The target is the P27 family phage terminase small subunit from Burkholderiales.

Target sequence: MKKSDPRPPAHLSAAAKKLWAKLLDDYALDDAAGQLLLQSACEAYDRLQEARRVLDKEGAVVKDRWGQAKPHPAAGIERDARSQMHSALRLMKLAPGDLGGD

Starting nanobody, numbered sequentially along the chain: QVQLQESGGGLVQAGGSLRLSCAASGRTSSINTMAWFRQTPGKEREFVAAINRDGGYTLYADSVKGRLTISRGNAKNTVSLQMNVLKPDDTAVYYCAAQIFRRKRFNSYWGQGTQVTVSS

Backbone model:
Amino acid sequence: MKKSDPRPPAHLSAAAKKLWAKLLDDYALDDAAGQLLLQSACEAYDRLQEARRVLDKEGAVVKDRWGQAKPHPAAGIERDARSQMHSALRLMKLAPGDLGGD
Amino acid sequence: QVQLQESGGGLVQAGGSLRLSCAASGRTSSINTMAWFRQTPGKEREFVAAINRDGGYTLYADSVKGRLTISRGNAKNTVSLQMNVLKPDDTAVYYCAAQIFRRKRFNSYWGQGTQVTVSS
Repeated sequence: MKKSDPRPPAHLSAAAKKLWAKLLDDYALDDAAGQLLLQSACEAYDRLQEARRVLDKEGAVVKDRWGQAKPHPAAGIERDARSQMHSALRLMKLAPGDLGGD
Repeated sequence: QVQLQESGGGLVQAGGSLRLSCAASGRTSSINTMAWFRQTPGKEREFVAAINRDGGYTLYADSVKGRLTISRGNAKNTVSLQMNVLKPDDTAVYYCAAQIFRRKRFNSYWGQGTQVTVSS
């Protein structure tokens, strides 16, 4: 029996706290370094969702001072947060070990 | 059964640079991820940067992005943290960590830490 899983950081959104719990279980992260990487992934998730909300309200395309269409600044934030989340998840993934080797 | 030894800390003026190094010894073939963390007195240890075995994936804390660069040494048993445009808020003990995957479990090993002091 687990006495308790590590608590998600208080500053995470409710949705990010759910992601924390799921990923903690999925990756069996018993180590402090892994849990801190998980925190970074969850923080990136929150930035991603905030960028999505902004884009939903304001549109993905705005005009510059010359009237030319350009991406909303939040599109860059969304891209970067998604990449950071992906990198954190990859860093937590299993190293190549096989069940038949050792 | 992995030992980690940090080096490169010291006193530096704000705006200056330092390069930290961490060398792993012992059973290093199982190391998956190496990372740097830091801690100031009275605060919880915080994540700084991480890099996977091949160097293909890196991750940085927002507070250091663009100023600090993590890299893996040629032998893959070392990790370096290039620290540029240092600020007094970067003052901390910097810890190297190695994440080992063995027997379907992750374990982490820590070095003893190296002090970085940034004066204004």

Every structure and binding outcome described here was computed rather than measured.

For the A50R/F106W mutant, binding to the target probably deteriorated. Both mutations added bulk, in CDR2 and CDR3 respectively. Neither this mutant nor its parent, the starting design, settled into a reliable pose, so contacts could not explain the decline.

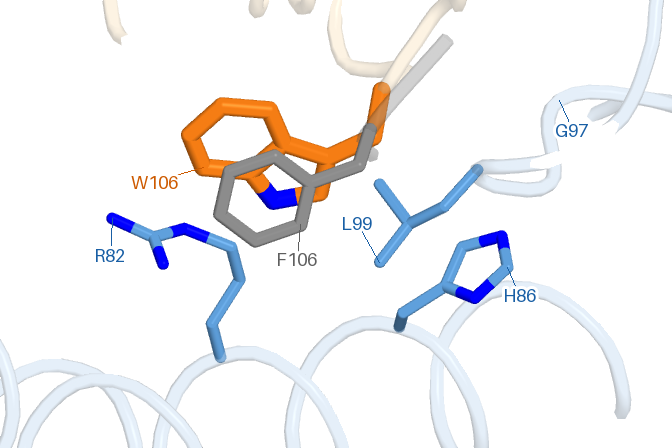
F106W with the old binder laid onto the new pose, showing the old side chain in gray, the new one in orange and target Arg82, His86, Gly97 and Leu99 in blue. These views use one predicted model apiece and draw its polar contacts as dashes; some don't hold up in repeat predictions, and the text doesn't count them.

T33S, in CDR1, had a neutral influence on predicted binding. Removing a methyl group while keeping the hydroxyl left the pose uncertain, and the parent stayed.

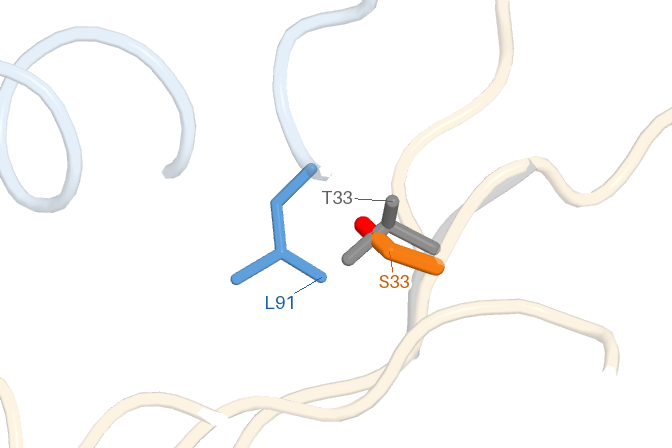
T33S with target Leu91.

The predicted effect of T33S/F101I was favorable, and this mutant became the parent. A defined pose emerged, with Ile101 in CDR3 against target Met92 and Ala95, and Ser33 grazing target Leu91. Since T33S alone had been neutral, the smaller, branched isoleucine probably made the difference, though it was not tested without the serine.

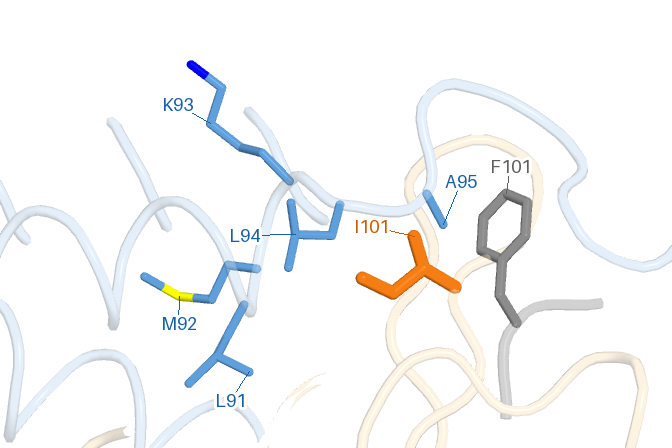
F101I with target Leu91, Met92, Lys93, Leu94 and Ala95.

N52S/N107P rendered the binder much less sticky in the prediction. In the parent, Asn52 in CDR2 had only brushed target Leu91 and Leu94, and Asn107 in CDR3 had brushed target Asp31, yet the mutant had no reliable pose. Proline restricts the backbone and may have distorted CDR3, but the two mutations were not separated.

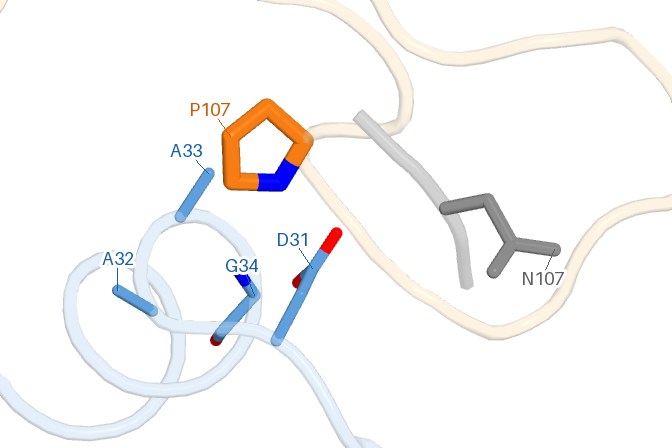
N107P laid onto the parent's pose, with target Asp31, Ala32, Ala33 and Gly34.

F106S was evaluated next, and the computed call was unfavorable. Phe106 in CDR3 had covered target Leu29, Ala33, Gly34, Leu37 and Met92, and with serine the pose became uncertain. A small polar side chain presumably could not replace a ring on this largely nonpolar patch.

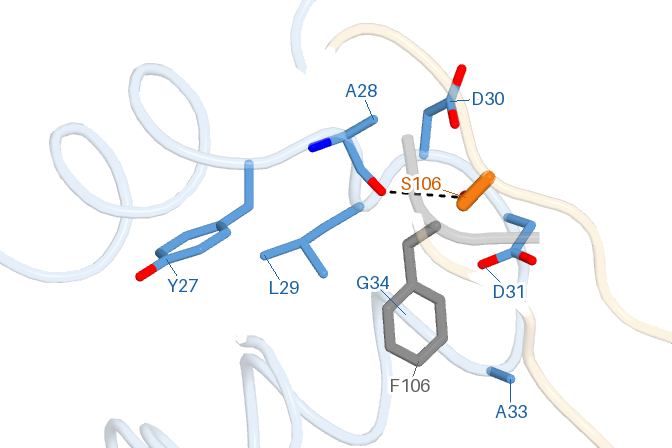
F106S with target Tyr27, Ala28, Leu29, Asp30, Asp31, Ala33 and Gly34.

S33N/N107T likely left complex formation unaffected, and the parent was retained. Asn33 gained packing and a hydrogen bond to the backbone of target Leu91, while Thr107 stayed at the fringe of target Asp31. Binder Phe106, however, lost its packing on target Ala33 and Leu37, which may have offset the gain.

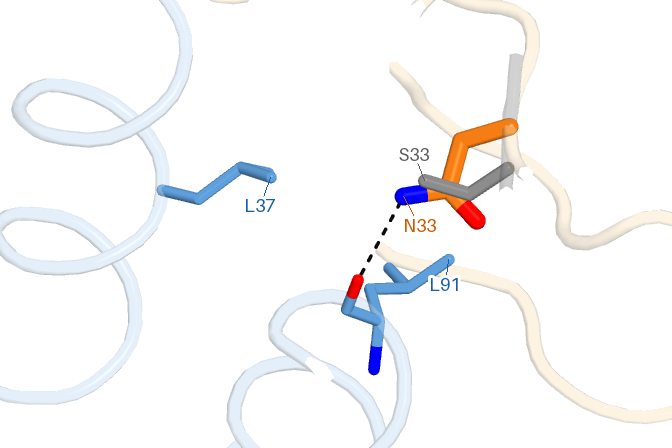
S33N with target Leu37 and Leu91.

For the R103Y/N107R mutant, binding probably persisted unchanged, so the parent stayed. Arg103 in CDR3 had only skimmed target Gly97, and Tyr103 made no consistent contact. Arg107 formed no salt bridge with nearby target Asp31, suggesting that both positions were peripheral.

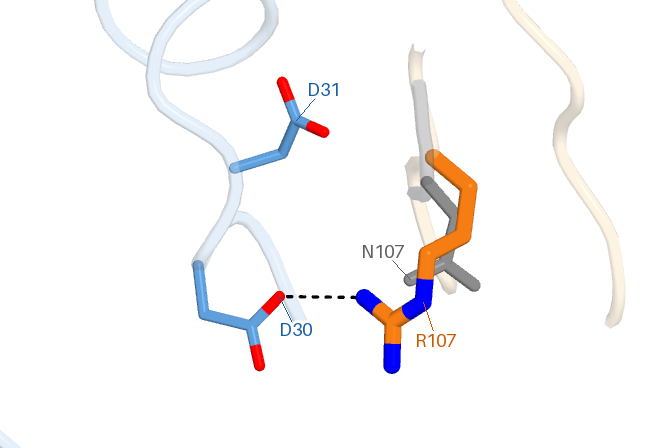
N107R with target Asp30 and Asp31.

N32D/L59F favored binding in the model and was carried forward. In CDR1, Asn32 had touched target Leu94 and hydrogen-bonded to the backbone of Leu91, whereas the negatively charged Asp32 formed a salt bridge with target Lys93. In CDR2, Phe59 kept leucine's contacts with target Gln84, Ala88 and Leu91, and its broader ring also reached Ser40 and Ala41. Binder Arg45 gained target Leu36, while binder Phe106 lost target Ala33. Either mutation could have supplied the benefit.

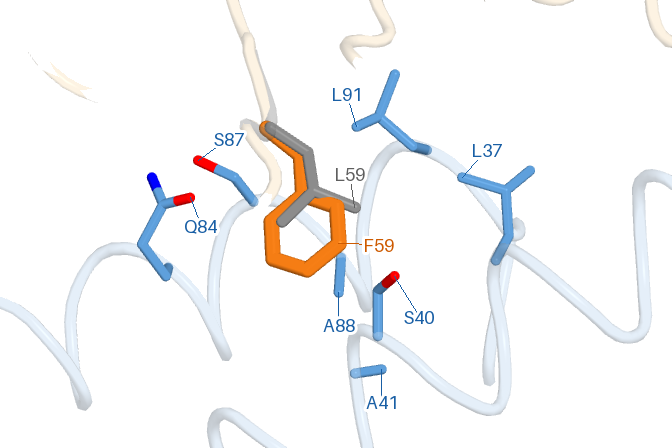
L59F with target Leu37, Ser40, Ala41, Gln84, Ser87, Ala88 and Leu91.

The predicted effect of D32L/K104E was strongly detrimental, and no dependable pose remained. Leucine removed the charge that had paired with target Lys93. Lys104 in CDR3 had rested on target Tyr27 and shared a backbone hydrogen bond with target Ala28. Glutamate reversed its charge near an acidic stretch of the target, so both mutations plausibly worked against the complex.

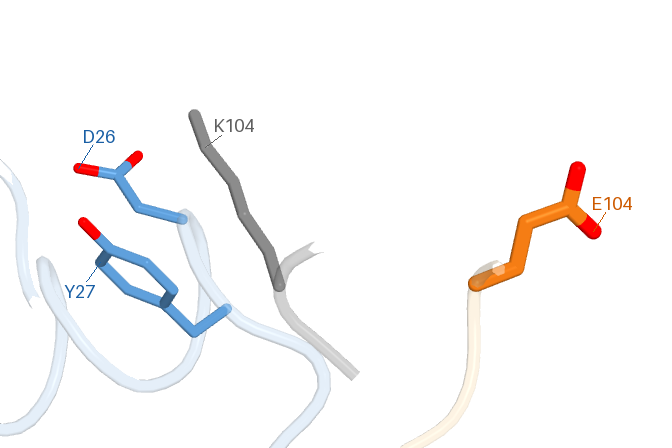
K104E laid onto the parent's pose, with target Asp26 and Tyr27.

A97S made the modelled binder stickier and gave a new parent. Ala97, at the base of CDR3, had made no lasting contact, and Ser97 only just reached target Ala33. So faint a contact did not account for the gain, although the hydroxyl may have helped position the loop.

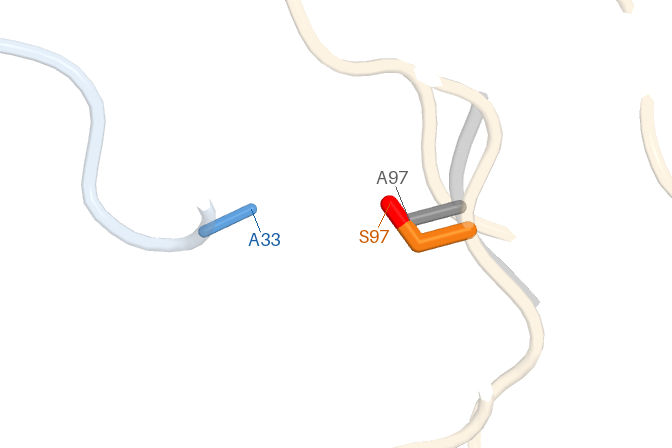
A97S with target Ala33.

For D32A/Y57L, the computed call was strongly unfavorable. Ala32 lost the salt bridge and hardly reached target Lys93, while Leu57 in CDR2 still lay against target Ser87 and Arg90, as tyrosine had. The contacts pointed toward the missing charge, but the loss of the aromatic ring could also have mattered.

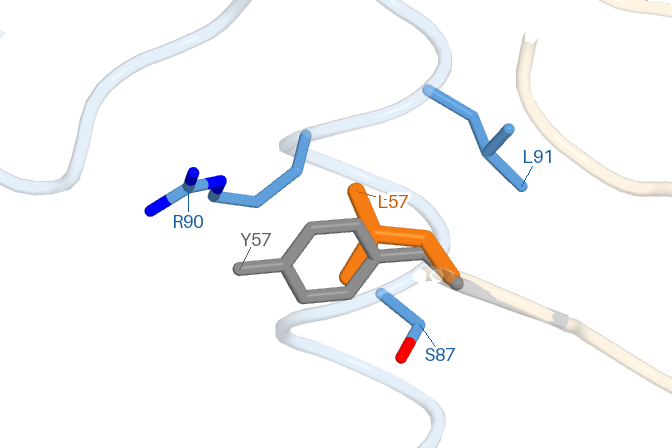
Y57L with target Ser87, Arg90 and Leu91.

I101V likely disfavored complex formation. Ile101 had packed against both target Met92 and Lys93, but valine, one carbon shorter, kept only Lys93. The binder also lost the contacts of its Lys65 with target Gln84 and its Phe106 with target Asp31, along with the salt bridge from its Arg105 to target Asp30. With phenylalanine also less favored here earlier, the site appeared to suit isoleucine's intermediate size.

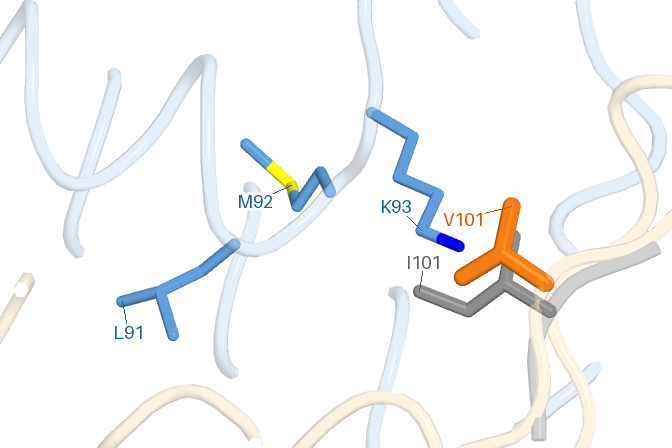
I101V with target Leu91, Met92 and Lys93.

For the D32N/F59L mutant, which restored two starting residues, binding probably deteriorated sharply. Asn32 traded the salt bridge with target Lys93 for a hydrogen bond to the backbone of target Leu91, and Leu59 fell short of target Ser40 and Ala41. In the binder framework, Arg45 and Phe47 let go of target Leu36, and Tyr60 lost its backbone hydrogen bond to target Gln84. Binder Phe106 regained target Ala33 and Leu37, apparently too little to compensate. This supported Asp32 and Phe59 as a pair.

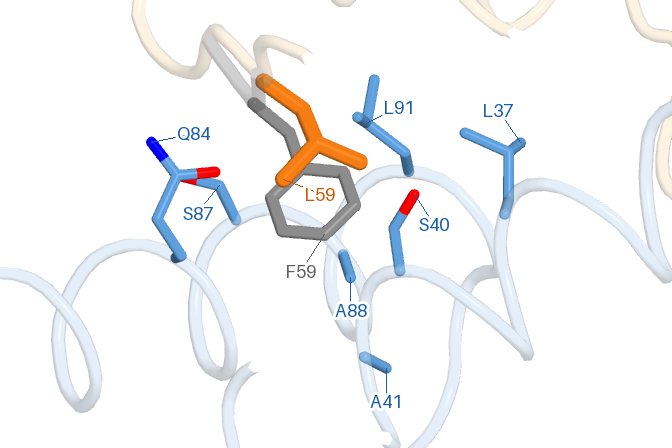
F59L with target Leu37, Ser40, Ala41, Gln84, Ser87, Ala88 and Leu91.

Q99I/F106Y/N107H, all within CDR3, favored predicted binding, and the mutant became the parent. Nonpolar Ile99 packed on target Ala33, which glutamine had merely grazed. Tyr106 preserved phenylalanine's contacts with target Leu29, Asp31, Gly34 and Met92 and added a hydrogen bond to the Met92 backbone, a role open to its hydroxyl. His107 remained marginal beside target Asp31. Elsewhere, binder Ser33 gained a hydrogen bond to the backbone of target Leu91, and binder Asn52 packed on that leucine. No mutant isolated the individual contributions.

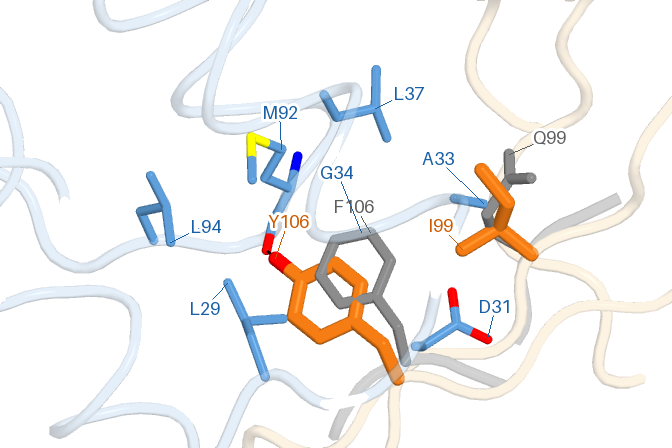
F106Y and Q99I with target Leu29, Asp31, Ala33, Gly34, Leu37, Met92 and Leu94.

The computed effect of D32L/N52D was severely detrimental, and the pose was no longer well defined. Leu32 again could not pair with target Lys93, and Asp52 put a charge where neutral asparagine had lain against the hydrophobic target Leu91. Either could have been costly.

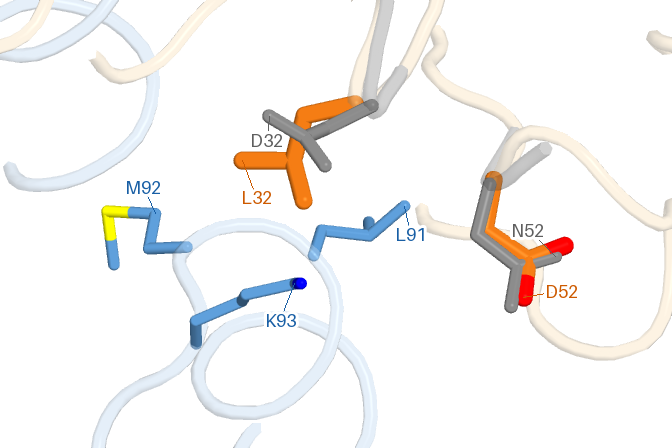
D32L and N52D with target Leu91, Met92 and Lys93.

F59L/I99V/S108Y left the binder far less sticky in the model, without a trustworthy pose. The first two mutations shrank Phe59, which had spanned two target helices, and Ile99, which had covered target Ala33. The third put a bulky ring in place of Ser108 in CDR3, which had hydrogen-bonded to target Asp31 through both backbone and side chain. Their separate costs remained unknown.

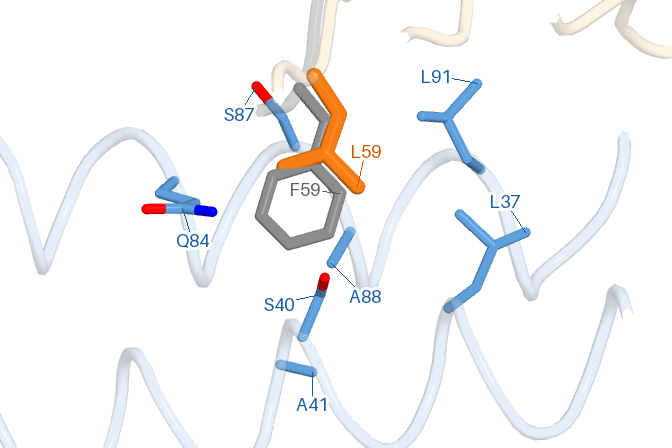
F59L with target Leu37, Ser40, Ala41, Gln84, Ser87, Ala88 and Leu91.

The best design overall carried N32D/T33S/L59F/A97S/Q99I/F101I/F106Y/N107H. It had a confidently modelled interface and was predicted to bind far better than the start.

Final sequence: QVQLQESGGGLVQAGGSLRLSCAASGRTSSIDSMAWFRQTPGKEREFVAAINRDGGYTFYADSVKGRLTISRGNAKNTVSLQMNVLKPDDTAVYYCSAIIIRRKRYHSYWGQGTQVTVSS

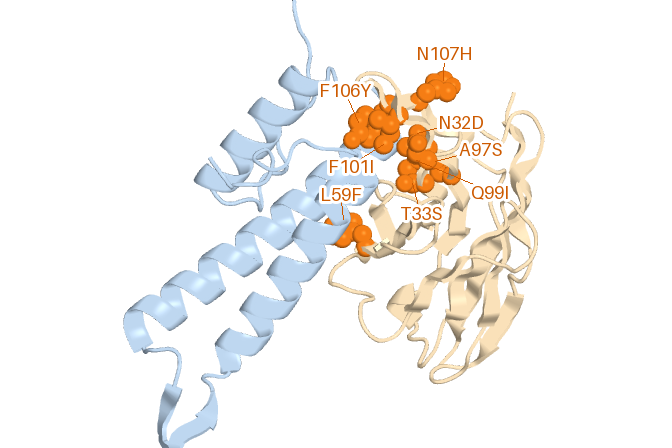
The whole final complex, with the target in pale blue, the binder in pale orange and the side chains that differ from the start as orange spheres.

The predictions favored a binder that covered the largely nonpolar helical surface around target Ala33, Leu36, Leu37, Ala88, Leu91 and Met92. Binder Phe59 bridged the two helices, an aromatic residue at binder position 106 lay over target Leu29 and Met92, and isoleucines at binder positions 99 and 101 met target Ala33 and Met92, respectively. The framework's Phe37, Phe47 and Trp110 extended this packing, although they were never varied.

Around that core, the preferred designs placed binder Asp32 against target Lys93, Ser108 against target Asp31 and Asp62 against target Arg47, and kept serine at binder position 97. Positions 33, 103 and 107 appeared more tolerant, though proline at 107 remained suspect.

The models argued against a small polar residue at binder position 106 and against shortening Ile101. Every mutant that gave up Asp32, Phe59 or Asn52 was also predicted to be far worse, always alongside other mutations, so the predictions favored keeping all three.